# A minibinder for a Bacteroidales TY-Chap domain

The surface that the binder covers combines one face of a helix with neighbouring strands and loops. It belongs to the target, a TY-Chap central domain-containing protein from Bacteroidales, and the sequence here may represent just one domain.

Target: MTRHEMVVSVLQSLGFKPQIDDEGDIFIRYQMKTFYVMGSSSDDEDYLVVVFPQMYEVNEGEETKVLAVCNKITREIKLAKVYIDQTLKNVSAGCEFYYNGEESLKTCLDKAIEILGMVRLTFIKTMRSFD

Starting binder, a helical protein of 83 residues: GEEVFEKVIELLKELKQLEYPDEMHDPMEEFEDLVLKILKNPNDEEKKKELKEIFKILVEKLKDYPEVVSKVKKIYELVVNNN

The predicted pose of the binder on its target:
């Protein structure tokens, strides 16, 4: 069983409905958003990241505030990375982990998806509270 | 303003816990996105028109999911009456 096949199988066992896009990437639709499960391009076979792409569009003049909120949430929420992506126009989030076998993968995926499912509304509330 | 924002955020959290058909995922995502954009700019009448069109689709297509429809209606009314 490949890592790709194991991720799909584990996501199904957790009650998700994983799909594969035209690029071959695994994604789920969860809590009105789309999350990707991605590996590294290197030899790092036991590493995965759950990615929430483009969760917030950065408007002109917000950049410093957005960075401050990204930093605050990354510091305060376990395992979550919240960042402006390389386009400088969008905030994304990721939850990275190493796993050891299928049971470990199941725990890690379940937790990562749970964390990212709440991050967008937390980000928006935090943005609003920053004066 | 701020009381409406907090009420809508709580209703969105509750809505996220409810089940509905898979084919409704994209319209529900668009509904949430428009709601949050209008809360940020309450005078955006074009976004309110877009929200109204999505709202009509959701109410019609989710007739068999009355708890979902109830939450969508509450959110819609709070957002469009927030002037």
């Amino acid at each position: 069983m490949t890592r790709h096949e194991m991720v799909v199988s584990v996501l199904q066992s957790l009650g998700f409905k994983p799909q594969i896009d035209d690029e071959g990437d695994i994604f789920i639709r969860y809590q009105m958003k789309t999350f990707y499960v991605m590996g590294s391009s290197s030899d790092d076979e036991d590493y995965l990241v759950v990615v929430f792409p483009q969760m917030y569009e950065v408007n002109e003049g917000e950049e410093t505030k957005v960075l401050a909120v990204c930093n605050k949430i990354t510091r305060e929420i376990k395992l979550a990375k919240v960042y402006i992506d390389q386009t400088l126009k969008n905030v994304s989030a990721g939850c990275e982990f190493y796993y050891n076998g299928e049971e470990s993968l199941k725990t890690c995926l379940d937790k990562a998806i749970e964390i990212l499912g709440m991050v967008r509304l937390t980000f928006i509330k935090t943005m609003r509270s920053f004066d | 303003g701020e009381e409406v924002f907090e009420k809508v955020i709580e209703l969105l959290k509750e809505l996220k816990q409810l089940e509905y058909p898979d084919e409704m995922h994209d319209p529900m995502e668009e509904f949430e996105d428009l709601v949050l954009k209008i809360l940020k700019n309450p005078n955006d009448e074009e976004k309110k028109k877009e929200l109204k069109e999505i709202f009509k689709i959701l109410v019609e297509k989710l007739k068999d999911y009355p708890e979902v429809v109830s939450k969508v209606k509450k959110i819609y009314e709070l957002v469009v009456n927030n002037n």

All structures, and all judgments of whether a change helps binding, are computed rather than measured. Each mutant is made from the best design so far, the incumbent, and compared with it. Replacements are always in the binder. The first incumbent is the starting design, which cannot be placed reliably on the target, so its residues have no assignable contacts.

1. The first mutant has tyrosine in place of Glu29, in helix 2. The predicted binding verdict is neutral, and the incumbent stays. The tyrosine lies against target Met32, Lys33, Phe52 and Arg120 and hydrogen-bonds to that arginine, so visible contacts need not mean a better design.

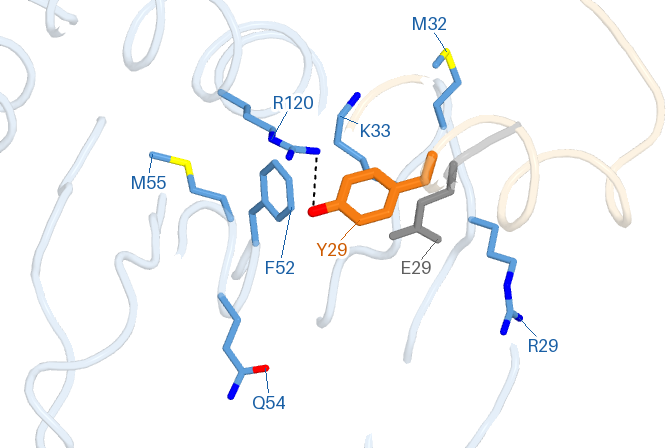
Tyrosine (orange) in place of Glu29 (gray), with target residues in blue, including Met32, Lys33, Phe52 and Arg120. Only one of the repeated predictions is pictured each time, with dashes for its possible hydrogen bonds; a bond that most other predictions lack is treated as absent in the text.

2. Next come threonine in place of Phe5, in helix 1, and histidine in place of Lys40, in helix 2. The modelled binder appears to underperform the incumbent. It has no dependable placement to explain why.

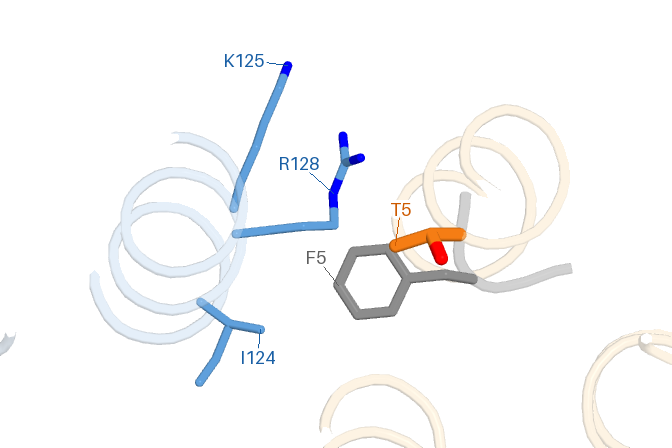
Threonine in place of Phe5, with target Ile124, Lys125 and Arg128.

3. Helix 2 receives glutamate in place of Asp22, asparagine in place of Glu29 and phenylalanine in place of Leu36. Predicted affinity stays about where it was. The binder's position remains uncertain, and nothing is kept.

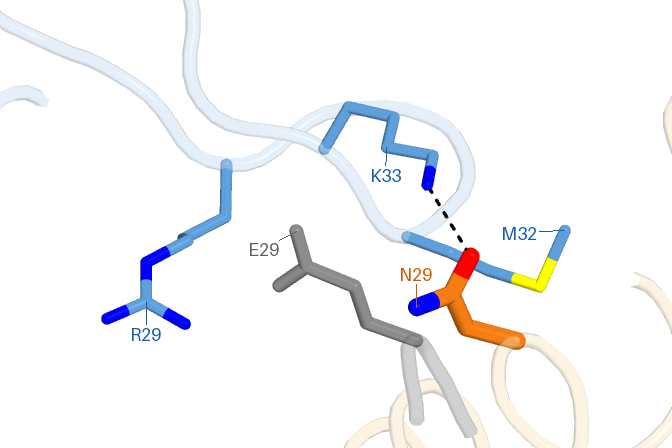
Asparagine in place of Glu29, with target Arg29, Met32 and Lys33.

4. The binder is changed by glutamate in place of both Asp26 and Met28, in helix 2. No net effect on computed binding follows. Contacts cannot be assigned, and the incumbent stands.

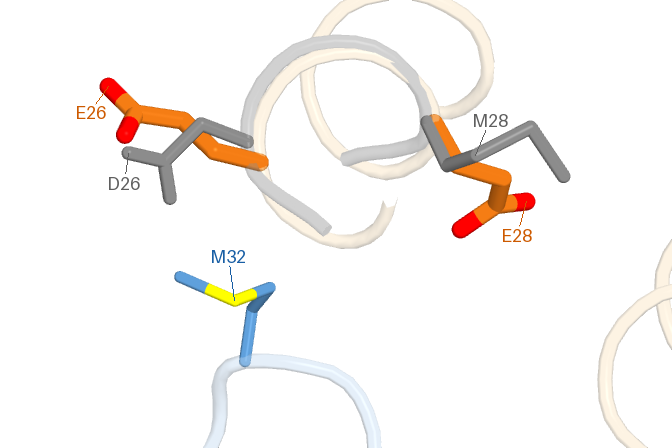
Glutamates in place of Asp26 and Met28, with target Met32 and the old binder overlaid on the new pose.

5. This mutant has phenylalanine in place of loop residue Tyr20 and isoleucine in place of Leu36. The predicted verdict is neutral, and neither is kept. Both replacements are chemically conservative, and the docking remains unresolved.

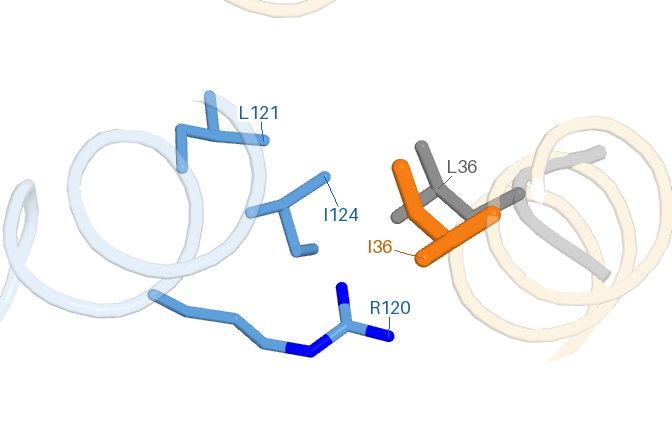
Isoleucine in place of Leu36, with target Arg120, Leu121 and Ile124.

6. With glutamate in place of Ile9, in helix 1, the binder is expected to underperform the incumbent. This position may prefer a hydrophobic side chain, but no trustworthy complex supports that inference.

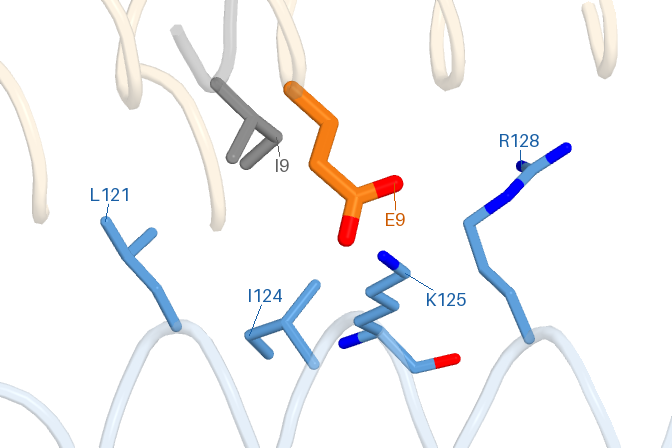
Glutamate in place of Ile9, with target Leu121, Ile124, Lys125 and Arg128.

7. With arginine in place of Lys16, in helix 1, predicted affinity falls. The bulkier positive group may be harder to accommodate, although its contacts are unknown.

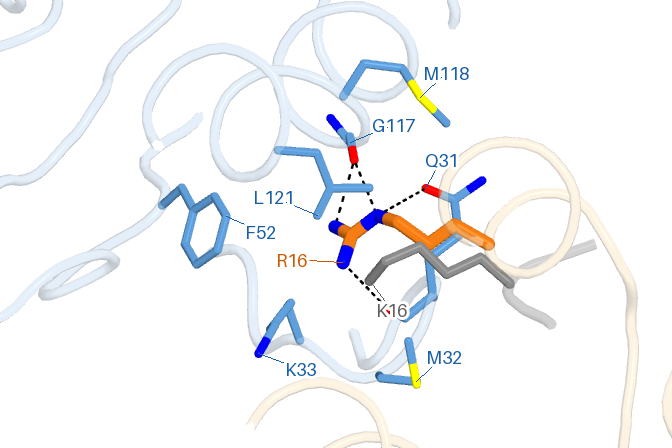
Arginine in place of Lys16, with target residues including Gln31, Met32, Lys33 and Leu121.

8. Helix 2 is changed by glutamate in place of Asp22 and valine in place of Asp33. Computed binding is impaired. Without a settled placement, the cause stays open.

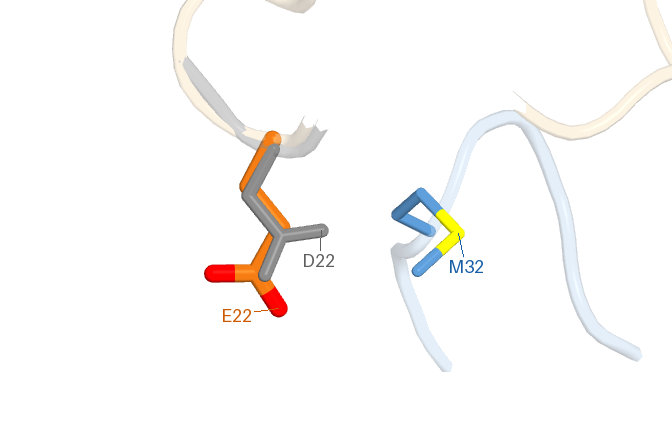
Glutamate in place of Asp22, with target Met32 and the old binder overlaid on the new pose.

9. This mutant has glutamine in place of Glu10, in helix 1, and phenylalanine in place of His25, in helix 2. The predicted verdict is favorable, and it becomes the incumbent. Contacts can now be read: Phe25 rests against target Arg29, while Gln10 has no consistent partner. An aromatic ring can lie along an arginine side chain, which may help seat the binder, but this pair alone cannot assign the credit.

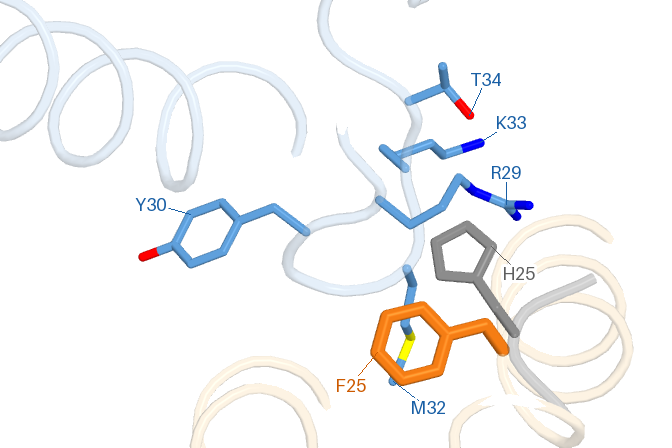
Phenylalanine in place of His25, with target Arg29, Tyr30, Met32, Lys33 and Thr34.

10. Next are lysine in place of Leu15, in helix 1, and leucine in place of Glu32, in helix 2. Both old residues touch target Met32, and Glu32 forms a salt bridge with target Arg120. The modelled binder appears to underperform the incumbent. Its placement becomes uncertain, perhaps because the bridge is gone and a charge now sits where leucine met methionine.

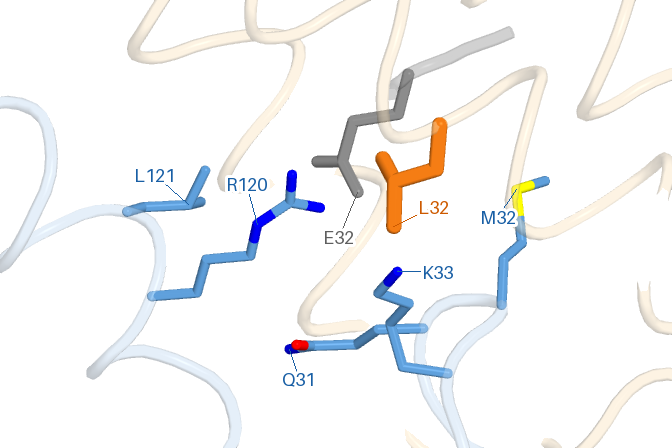
Leucine in place of Glu32, with target residues including Met32 and Arg120.

11. This mutant has leucine in place of Tyr20, which grazes target Met32, and isoleucine in place of Glu29, which lies against target Met32 and Lys33 and pairs with the lysine's charge. Predicted affinity falls sharply. No reliable docking survives. Isoleucine may fit poorly here, but other replacements of Glu29 are tolerated in the starting design, and the loop change could matter too.

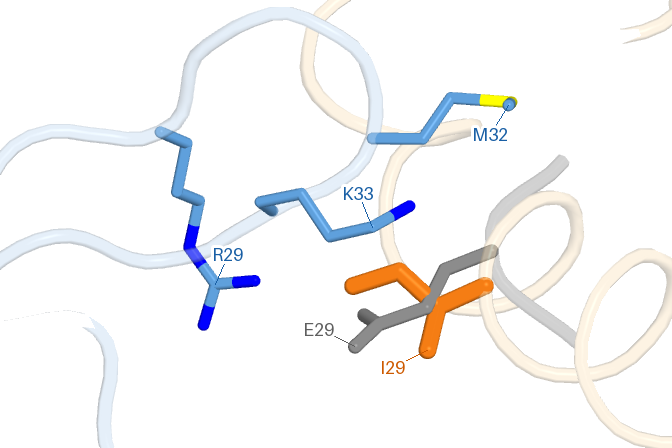
Isoleucine in place of Glu29, with target Arg29, Met32 and Lys33.

12. The binder is changed by glutamate in place of Lys16, which touches target Gln31, Met32 and Leu121 and hydrogen-bonds to the Gln31 backbone. A large enhancement of predicted binding follows, making this the incumbent. Glu16 still touches target Gln31 and Met32 and forms a salt bridge with target Lys33, which loses its bridges to binder Glu29 and Asp33. Elsewhere, binder Lys13 meets target Leu121, Gln17 hydrogen-bonds to target Gln31, and Glu29 bonds to the backbone of target Thr34. Matching the charge of target Lys33 is the likely benefit, consistent with arginine's poor showing at position 16.

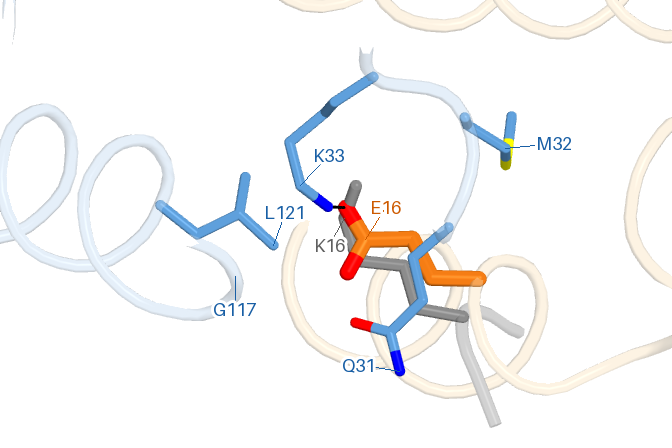
Glutamate in place of Lys16, with target residues including Gln31, Met32 and Lys33.

13. Here glutamate returns in place of Gln10, with lysine in place of Pro66, in helix 4, and glycine in place of Asn82, near the C-terminus. None of the old residues steadily touches the target. The predicted verdict is neutral, so the incumbent stays. The new residues also lack steady contacts. Since position 10 reverts without evident cost, Phe25 probably accounts for the gain in mutant 9.

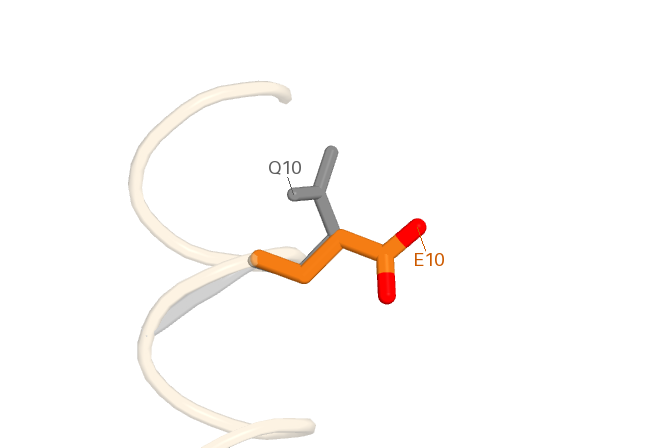
Glutamate in place of Gln10, with no target residue near enough to draw.

14. Helix 1 receives threonine in place of Val8 and glutamate in place of Lys13, and the following loop takes proline in place of Gln17. Val8 has no regular target contact, Lys13 touches target Leu121 close to the like charge of target Lys125, and Gln17 hydrogen-bonds to target Gln31. The modelled binder appears to outbind the incumbent and succeeds it. Glu13 forms a salt bridge with target Lys125, Pro17 only brushes target Gln31, and Thr8 finds no partner. Turning repulsion into attraction is a plausible reason, though no mutant isolates it.

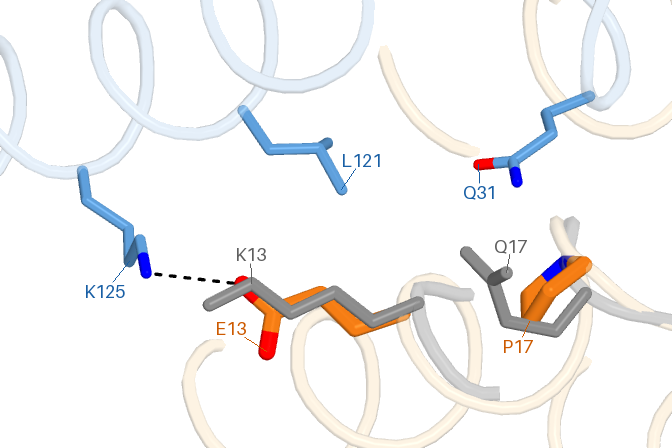
Glutamate in place of Lys13 and proline in place of Gln17, with target Gln31, Leu121 and Lys125.

15. This mutant has glutamate in place of Phe5, glycine in place of Ile9 and glutamine in place of Leu36. Phe5 covers target Ile124, Lys125 and Arg128, Ile9 meets target Lys125, and Leu36 rests on target Arg120, Leu121 and Ile124. Predicted affinity falls steeply. Glu5 retains only target Arg128, Gln36 retains only target Ile124, and Gly9 scarcely reaches target Leu121. Binder Gly1 and Glu2 release target Arg128, although Glu13 and Glu32 gain some packing. Lost hydrophobic coverage probably hurts, and glycine may also loosen helix 1.

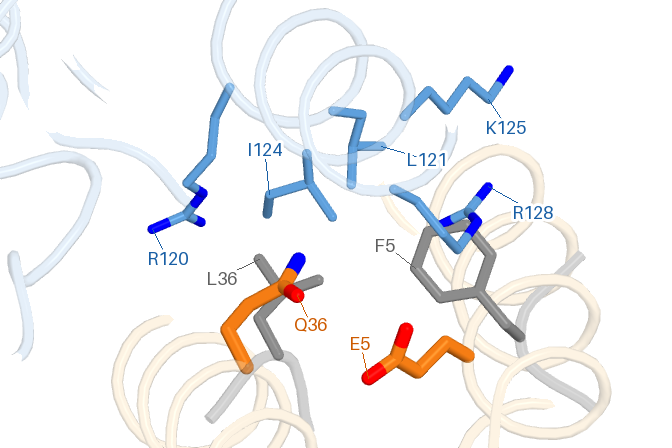
Glutamine in place of Leu36 and glutamate in place of Phe5, with target Arg120, Leu121, Ile124, Lys125 and Arg128.

16. The binder is changed by proline in place of Glu13, aspartate in place of Glu29 and phenylalanine in place of Lys40. Glu13 pairs with target Lys125, while Glu29 touches target Met32 and hydrogen-bonds to target Thr34. Lys40 lies against target Tyr56, hydrogen-bonds to it and to the backbone of target Glu57, and bridges to target Glu62. Severe impairment of computed binding follows. The complex is no longer well defined; lost polar contacts and a proline within helix 1 could each contribute.

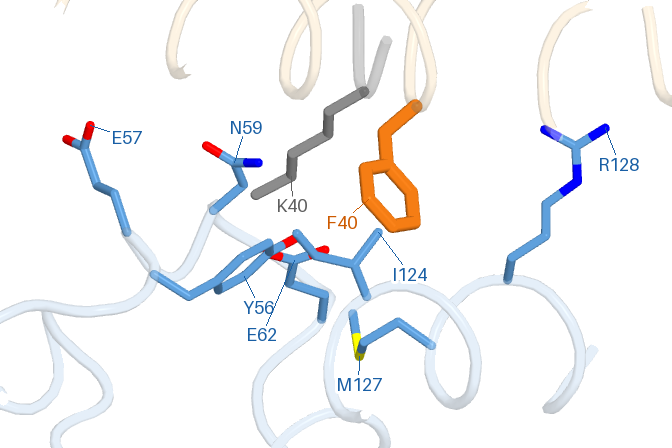
Phenylalanine in place of Lys40, with target residues including Tyr56, Glu57 and Glu62.

17. This mutant has only arginine in place of Lys40, the partner of target Tyr56, Glu57 and Glu62. The predicted verdict is neutral, and lysine stays. Arginine reproduces the same contacts, suggesting that either long, positive side chain serves.

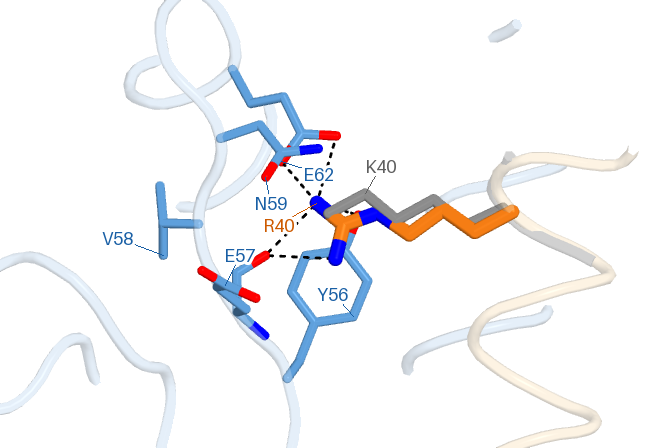
Arginine in place of Lys40, with target Tyr56, Glu57, Val58, Asn59 and Glu62.

18. Here threonine stands in place of Pro17, which brushes target Gln31, and tyrosine in place of both Leu36 and Lys40. Leu36 rests on the target helix, and Lys40 engages target Tyr56, Glu57 and Glu62. The binder is expected to underperform the incumbent. Thr17 has no lasting contact, and Tyr36 keeps leucine's partners. Tyr40 lies against target Tyr56, Ile124, Met127 and Arg128 and hydrogen-bonds to target Lys65 and Asp131. Binder Glu32 gains a bridge to target Lys33, but the bridges to target Glu62 and Lys125 vanish, as does Gly1's bond to target Arg128. The larger rings may shift the binder away from useful charge pairs.

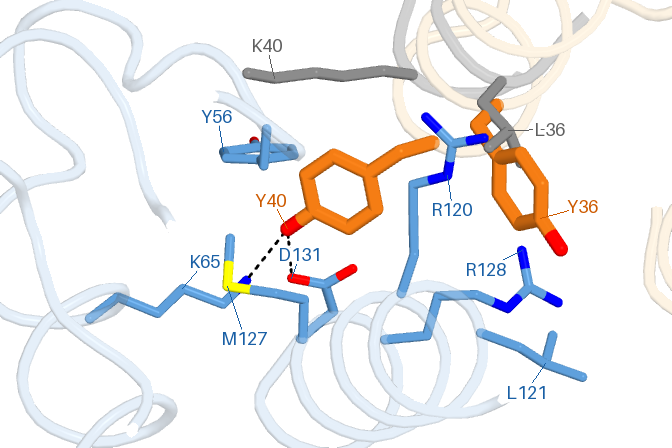
Tyrosines in place of Leu36 and Lys40, with target residues including Tyr56, Lys65, Arg120, Leu121 and Asp131.

The best design is mutant 14, predicted to bind far better than the start. It carries the new residues Thr8, Gln10, Glu13, Glu16, Pro17 and Phe25.

Final binder: GEEVFEKTIQLLEELEPLEYPDEMFDPMEEFEDLVLKILKNPNDEEKKKELKEIFKILVEKLKDYPEVVSKVKKIYELVVNNN

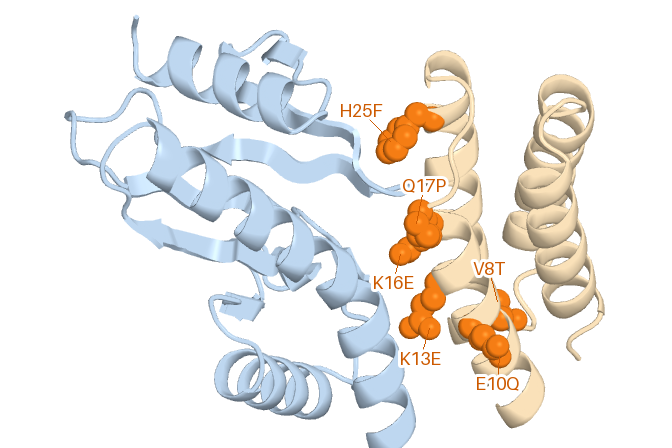
The final complex, with the target pale blue, the binder pale orange and side chains that differ from the start as orange spheres.

The predictions favor hydrophobic coverage of two target patches. Binder Phe5, Ile9, Leu12 and Leu36 cover the target helix around Leu121, Ile124 and Lys125. Binder Leu15, Phe25 and Met28 gather around target Met32, with the aromatic ring also reaching target Arg29 and Lys33.

Around these patches, they favor acidic side chains facing the target's positive charges. Binder Glu16, opposite target Lys33, has the clearest support. Binder Glu2, Glu13, Asp22 and Asp26 pair with target Arg128, Lys125, Lys17 and Arg29, respectively, and binder Glu32 and Asp33 share target Arg120, though none of these pairs is tested alone. Position 40 faces target Glu62 and instead suits lysine or arginine.

The predictions disfavor positive charge at binder position 16, and probably at 13. Judging mostly from combined replacements, they also argue against small or polar residues at 5, 9 and 36, rings at 40, and proline within helix 1.